Scientist: An arginine in a target loop lies among an aspartate and two tyrosines of our starting antibody Fv. The target is a helix-turn-helix domain-containing protein from Acinetobacter.

Target: MAVSIDLTNTERRVSTAEFALRMNISEKELYDRIKTGRVTRPIKDGRKNYWLNSYVLSCIIHEENSTLTSE

Starting Fv, numbered sequentially along each chain: VH: EVQLVESGGGLVKPGGSLRLSCAASGFTFSDSLMNWVRQAPGKGLEWVGRIDSKKYGGPTDYAAPVKGRFTISRDDSKNTLYLQMNSLKSEDTAVYYCTTQKWDDYDFYSVPYWGQGTLVTVSS VL: QSVLTQPPSVSGAPGQRVTISCTGSSSNIWEGTDVYWYQQLPGTAPKLIIYGDNKRPSGVPDRFSASKSGPSASLAITGLQAEDEADYYCQSNPYPAPFGQVFGTGTKVTVL

This is the structural model for those sequences.
Amino acid sequence: MAVSIDLTNTERRVSTAEFALRMNISEKELYDRIKTGRVTRPIKDGRKNYWLNSYVLSCIIHEENSTLTSE
Amino acid sequence: EVQLVESGGGLVKPGGSLRLSCAASGFTFSDSLMNWVRQAPGKGLEWVGRIDSKKYGGPTDYAAPVKGRFTISRDDSKNTLYLQMNSLKSEDTAVYYCTTQKWDDYDFYSVPYWGQGTLVTVSS
Amino acid sequence: QSVLTQPPSVSGAPGQRVTISCTGSSSNIWEGTDVYWYQQLPGTAPKLIIYGDNKRPSGVPDRFSASKSGPSASLAITGLQAEDEADYYCQSNPYPAPFGQVFGTGTKVTVL
């Protein structure tokens, strides 16, 4: 079975800090990835930025399938 | 301010090879994620592939119809993106565009930029 | 090959409003996915008219507007003018999804 991404399964909001932590990168690196189009812009709720968990999971799975290391 | 100029298009026979170039200016090319997009005559836009920055190891991704035949590369010292096309087929006939995105300084939105395109004709 | 589905054509008289739908899936279009719209005149490169779902670059008239809802996006042209006769494409960037940039099938706008 190919790795499947369930965009609807455990849907929840993921903060910038949590996203960076789960990717094992700094928040600065996450920001740089947004600037270069590697990561989508966050969704805003007032002053808070977040991503949906299904998107975050897709980024983690993509990184794991790559020969590139994540930080 | 961002400029992308494609070159190297022309007429080639099936089975032949052609190398396209995209000269970039007005942004930090070495940080960029670069894409190739094509449009067959009278048809829609079709993503061909991309190459990421060498900071991430320069990974490439290709659309299924071109995988194994096309190779994307970059030369950051010349601010130039390349598309090497081998084993060309008549269905590869298209205008080829290079594209990139540049983040607006004000917010998180990135803005896509396109070159003018270069025509590749694959015909007997 | 994932694509975004657009109607093949729409038409309207000058001064009228036309809309163009762009339908994807939850993997191609969602709240965090930017949708772009392009206008393409014959023989020219695509011209960006909408980025970030609903934002206009400098020089694009405000009679062009766009929205996104669920897996769908829509472009509206109000006050339709003869120069609006062109092909229109939507695009999403669902990176890192395996499909790269995903384009709409294209819509020809005809001004009657």
């Amino acid at each position: 079975m190919a790795v499947s991404i369930d965009l609807t399964n455990t849907e929840r909001r993921v903060s910038t800090a949590e996203f960076a932590l789960r990717m094992n990168i700094s928040e600065k690196e996450l920001y740089d990835r947004i600037k270069t189009g590697r990561v989508t812009r966050p969704i805003k709720d007032g002053r808070k930025n977040y991503w949906l968990n299904s998107y975050v999971l897709s980024c983690i799975i993509h990184e794991e399938n790559s020969t590139l290391t994540s930080e | 301010e961002v400029q992308l100029v494609e070159s190297g298009g022309g007429l080639v026979k099936p089975g032949g090879s052609l190398r396209l170039s995209c000269a970039a200016s007005g942004f930090t090319f070495s940080d960029s994620l670069m894409n190739w997009v094509r449009q067959a005559p009278g048809k829609g836009l079709e993503w061909v592939g991309r190459i990421d920055s060498k900071k991430y190891g320069g990974p490439t991704d290709y659309a299924a119809p071109v995988k194994g035949r096309f190779t994307i590369s970059r030369d950051d010292s010349k601010n130039t993106l390349y598309l090497q096309m081998n084993s060309l087929k008549s269905e590869d006939t298209a205008v080829y565009y290079c594209t990139t995105q540049k983040w607006d300084d004000y917010d998180f939105y990135s803005v896509p930029y396109w070159g003018q395109g270069t025509l590749v004709t694959v015909s007997s | 090959q994932s694509v975004l589905t657009q109607p093949p054509s729409v038409s309207g008289a000058p001064g009228q409003r036309v809309t163009i739908s762009c339908t994807g899936s939850s993997s191609n279009i969602w709240e965090g996915t930017d949708v772009y719209w392009y206008q393409q005149l014959p023989g020219t490169a695509p011209k960006l008219i909408i980025y970030g779902d609903n934002k206009r670059p400098s020089g694009v008239p405000d009679r062009f507007s766009a929205s996104k809802s669920g897996p769908s996006a829509s472009l509206a042209i109000t006050g339709l003018q003869a120069e609006d006769e062109a092909d229109y494409y939507c695009q999403s960037n669902p990176y890192p999804a395996p499909f790269g940039q995903v384009f709409g099938t294209g819509t020809k706008v005809t001004v009657l």

Colleague: That is target R38, paired with VH D52, while nearby target R41 pairs with VL D34. Every structure and binding outcome here is computed rather than measured.

Scientist: Is the VL E31M variant going to bind worse?

Colleague: No, about equally by prediction, so the baseline stays. VL E31 rests against target I43. Methionine might suit that hydrophobic neighbour, but the variant's pose is too uncertain to tell.

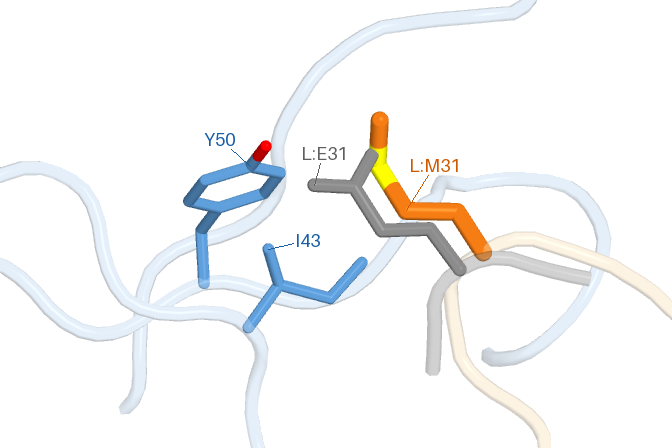
VL E31M near target I43 and Y50, with the old side chain gray, the new one orange and target residues blue. These views use one predicted model apiece and draw its polar contacts as dashes; only those that persist from model to model count as bonds in the text.

Scientist: Is VH L33N+Y56D+F108I with VL S27V favourable for binding?

Colleague: No, it is predicted to be unfavourable and is dropped. In the baseline, VH Y56 hydrogen-bonds to target E29 and lies against R33 and R38, while VH F108 meets target P42 and K44. Removing both rings may cost packing, but with no reliable pose I can't blame any one swap.

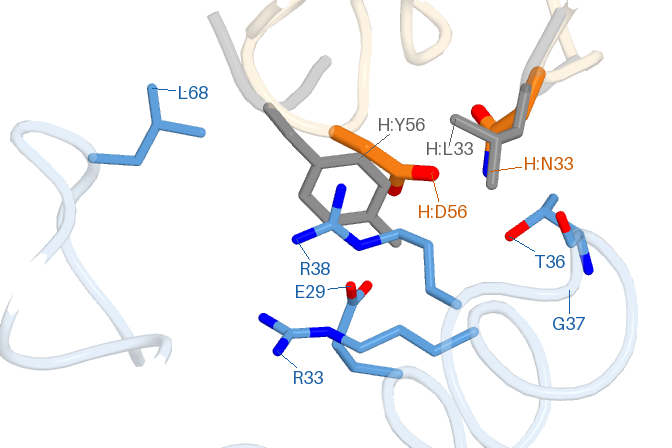
VH Y56D and L33N, laid onto the earlier pose, near target E29, R33, T36 and R38.

Scientist: How does VH D31S+L33H+Y109D with VL G32F affect the bound state?

Colleague: The prediction is a destabilised complex, so we keep the baseline. VH Y109 lies against target R41, and VL G32 grazes target T40 and R41, where phenylalanine might be crowded. Both other positions skim target T36. The new pose is uncertain, so the cause stays open.

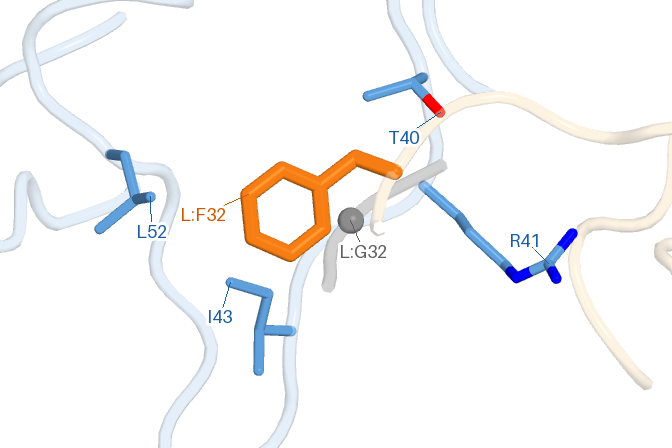
VL G32F near target T40, R41, I43 and L52.

Scientist: Does VH L33I+Y109W weaken binding?

Colleague: No, predicted binding is about equal, and neither swap is kept. VH L33 only brushes target T36 and G37, whereas isoleucine reaches R38. Tryptophan covers target R41 as tyrosine does, so both swaps preserve the local chemistry.

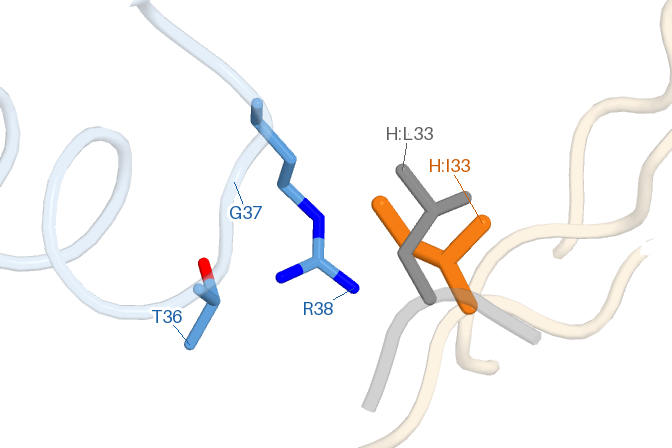
VH L33I near target T36, G37 and R38.

Scientist: Is VH S110N a favourable change?

Colleague: Yes, it is predicted to be, and it becomes the baseline. Serine in this CDR-H3 position has no lasting contact, whereas asparagine hydrogen-bonds to the backbone of target I34. The longer amide probably reaches a partner that serine can't. VL P96 also gains contact with target S58.

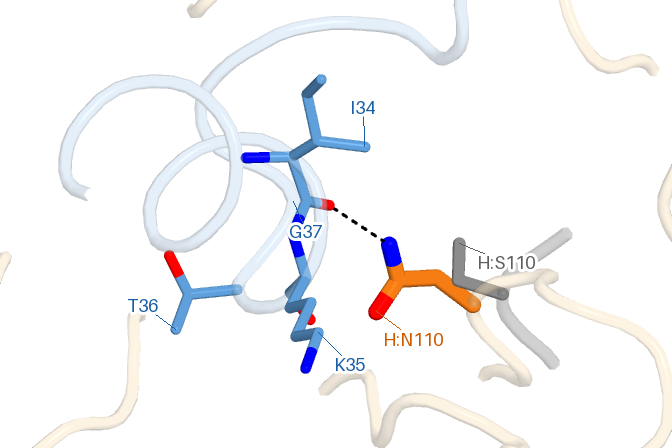
VH S110N near target I34, K35, T36 and G37.

Scientist: What is the impact of VL P96N on the complex?

Colleague: Its modelled stability is essentially unaltered, and proline stays. That CDR-L3 ring lies against target S58 and H62, while asparagine merely grazes S58. This packing seems dispensable.

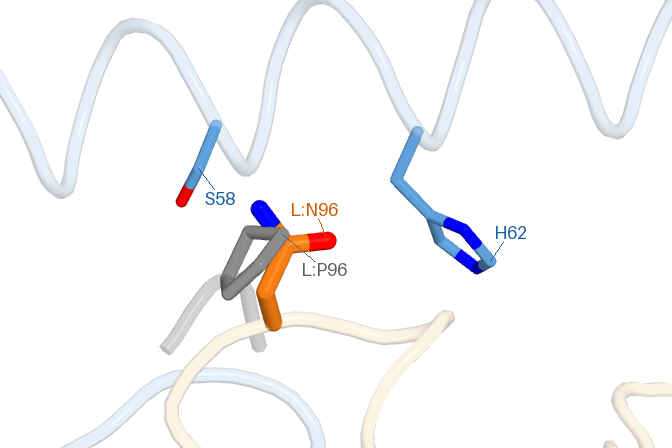
VL P96N near target S58 and H62.

Scientist: Will VH F108W+Y109S bind worse?

Colleague: No, it is expected to bind better, and both swaps join the baseline. VH F108 now only skims target R41, but tryptophan spreads across target Y31, R41 and P42. Serine gives up most of tyrosine's contact with that arginine. A broad ring suits these aromatic, guanidinium and proline surfaces, though the pair shares the credit.

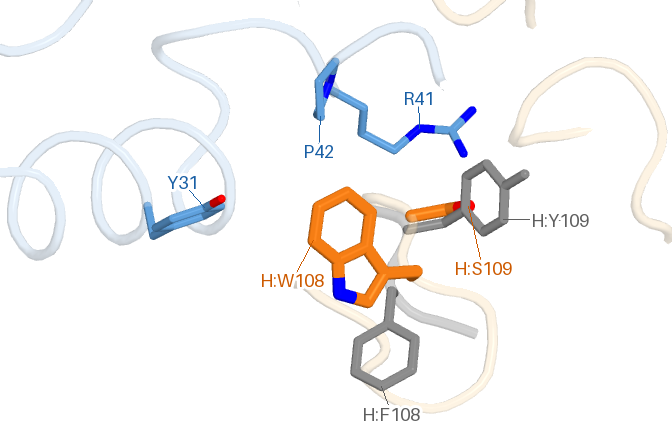
VH F108W+Y109S near target Y31, R41 and P42.

Scientist: Would you call VH W108L favourable?

Colleague: No, it is unfavourable in the prediction, so tryptophan stays. Leucine loses the hold on target Y31, R41 and P42, and a new salt bridge from VL D53 to target R41 doesn't compensate. Hydrophobicity alone seems insufficient without a flat ring.

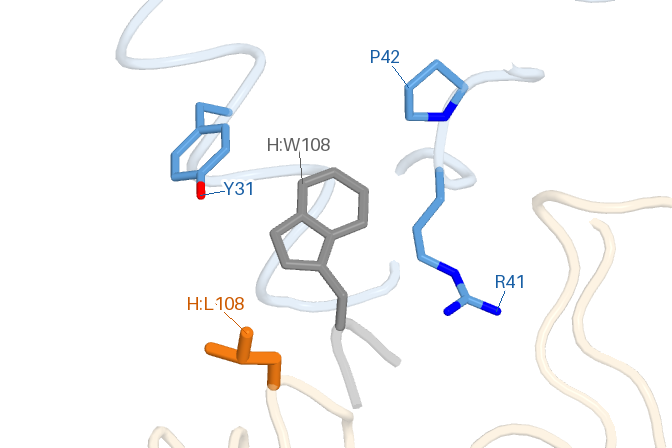
VH W108L near target Y31, R41 and P42.

Scientist: How would you characterise VL G100P?

Colleague: The bound state is predicted to be stabilised, giving a new baseline. Neither residue makes lasting target contact. Elsewhere, VH S109 gains a hydrogen bond to target R41, and VL Y95 gains one to target S54 while leaving R38 and H62. VL P96 also leaves target H62. Proline may stiffen CDR-L3, but that is an inference.

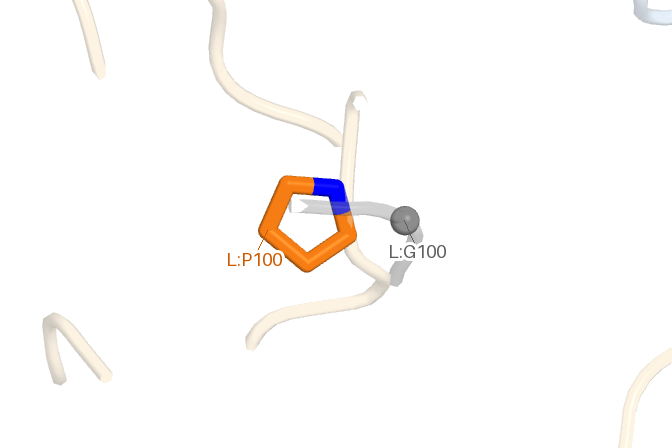
VL G100P, with no target residue close enough to draw.

Scientist: Is VH Y56L+Q101M with VL P94A+P96N going to bind worse?

Colleague: No, better by prediction, and all four enter the baseline. VH L56 gives up tyrosine's hydrogen bond to target E29 but lies along E29, D32 and R33, presumably against their aliphatic parts. Its backbone hydrogen-bonds to target R38. VL N96 now hydrogen-bonds to target S58, and VH D52 to target T36, although VH K55 loses its salt bridge to target E29.

VH M101 only brushes target T36, and VL A94 stays clear. VL P96N was neutral alone on an earlier baseline, and no single swap can claim this gain.

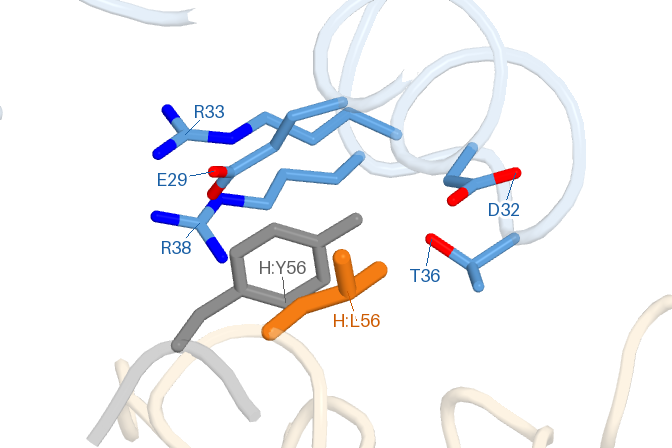
VH Y56L, with the old binder laid onto the new pose, near target E29, D32, R33 and R38.

Scientist: Is VH D52N+S109D a favourable pair?

Colleague: No, predicted binding is far worse, and the baseline stands. Neutral asparagine loses aspartate's salt bridge to target R38 and its hydrogen bond to T36. VH L56 also slips off target E29 and D32. VH D109 gains a salt bridge to target R41, yet that doesn't rescue the variant. I suspect the lost charge at VH 52, though neither swap is isolated.

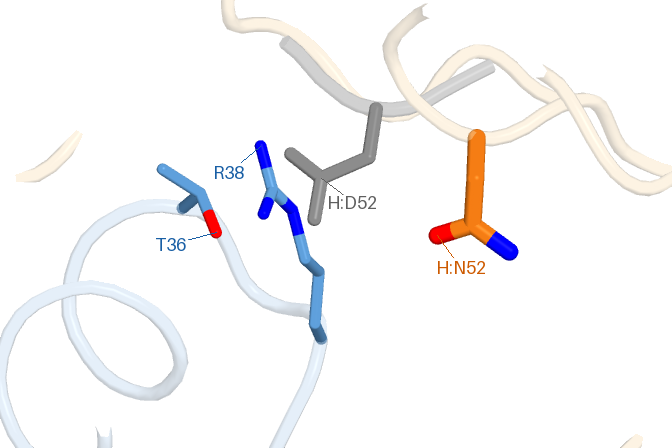
VH D52N near target T36 and R38.

Scientist: What does VH W108F do to the bound state?

Colleague: It leaves computed stability about the same, so we retain tryptophan. Phenylalanine loses target Y31 but keeps P42 and the backbone hydrogen bond to R41, and it lies against R41 and K44. Together with the leucine result, this suggests that an aromatic ring matters more than its exact size.

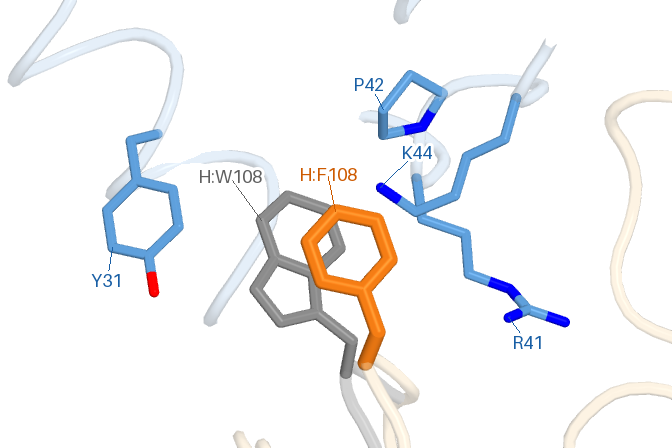
VH W108F near target Y31, R41, P42 and K44.

Scientist: Does VH N110F with VL F99L bind worse?

Colleague: No, about equally in the model, and neither is carried forward. VH F110 trades the hydrogen bond to target I34 for packing along K35, T36 and G37. VL F99 spans target Y55, S58, C59 and H62 on a helix, while leucine keeps Y55 and turns toward V39 and T40. Gains and losses may cancel.

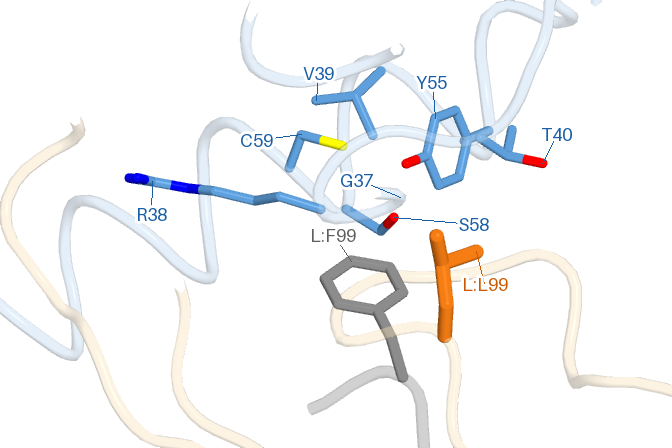
VL F99L near target V39, T40, Y55, S58 and C59.

Scientist: Is VH D31G with VL D34E favourable?

Colleague: It is predicted to be neutral, leaving the baseline unchanged. VH 31 just grazes target T36 either way. The longer VL E34 touches target R41 without aspartate's salt bridge, but VL D53 forms one instead, which may make up the difference.

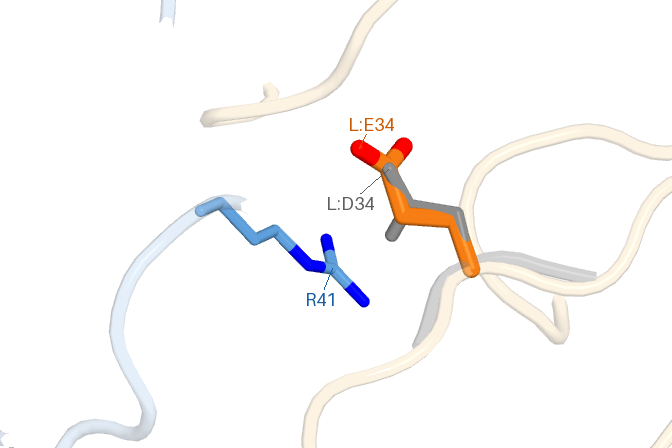
VL D34E near target R41.

Scientist: And the impact of VH W103Y?

Colleague: The bound state is predicted to be about as stable, and tryptophan stays. It covers target I34, K35 and R41, whereas the smaller tyrosine keeps only K35, and VH W108 loses target P42. The contacts don't explain why this costs so little.

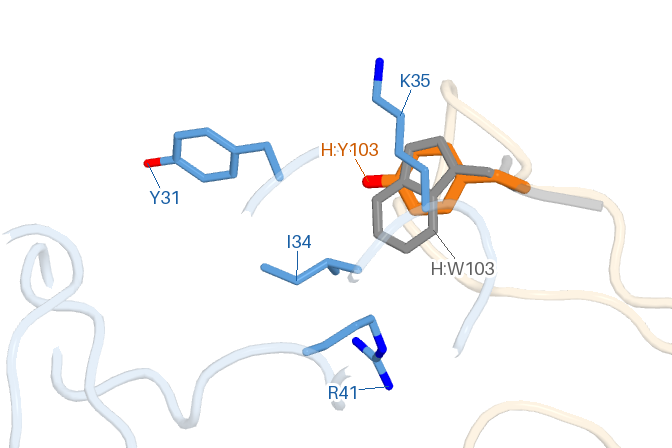
VH W103Y near target Y31, I34, K35 and R41.

Scientist: Which design comes out best overall?

Colleague: The one carrying VH Y56L+Q101M+F108W+Y109S+S110N and VL P94A+P96N+G100P. It is predicted to bind far better than the start, with a confidently modelled interface.

Its sequences are: VH: EVQLVESGGGLVKPGGSLRLSCAASGFTFSDSLMNWVRQAPGKGLEWVGRIDSKKLGGPTDYAAPVKGRFTISRDDSKNTLYLQMNSLKSEDTAVYYCTTMKWDDYDWSNVPYWGQGTLVTVSS VL: QSVLTQPPSVSGAPGQRVTISCTGSSSNIWEGTDVYWYQQLPGTAPKLIIYGDNKRPSGVPDRFSASKSGPSASLAITGLQAEDEADYYCQSNAYNAPFPQVFGTGTKVTVL

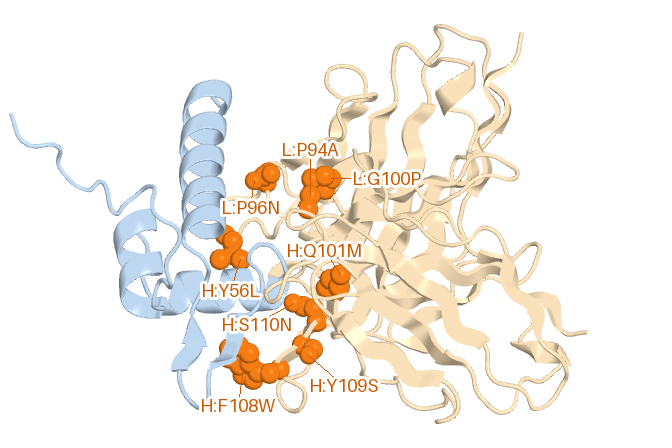
The whole final complex, with the target pale blue, the binder pale orange and side chains that differ from the start as orange spheres.

Scientist: So what does this target want from a binder?

Colleague: The predictions favour an aspartate at VH 52 facing target R38 and T36, with VH L56 along the neighbouring helix. They favour an aromatic at VH 108 beside target R41 and P42, and an acid near that arginine, as VL D34 supplies. At VH 110, asparagine reaching the target I34 backbone beats serine, though a packing residue may also serve. In CDR-L3, proline at VL 100 helps, while VL Y95, N96 and F99 bring rings and hydrogen bonds to the target helix from S54 to H62.

The same predictions argue against leucine or isoleucine at VH 108 and against neutralising VH D52, though only leucine is tested alone. Nor does an added salt bridge guarantee a gain, since those to target R41 fail to rescue variants that lose contacts elsewhere.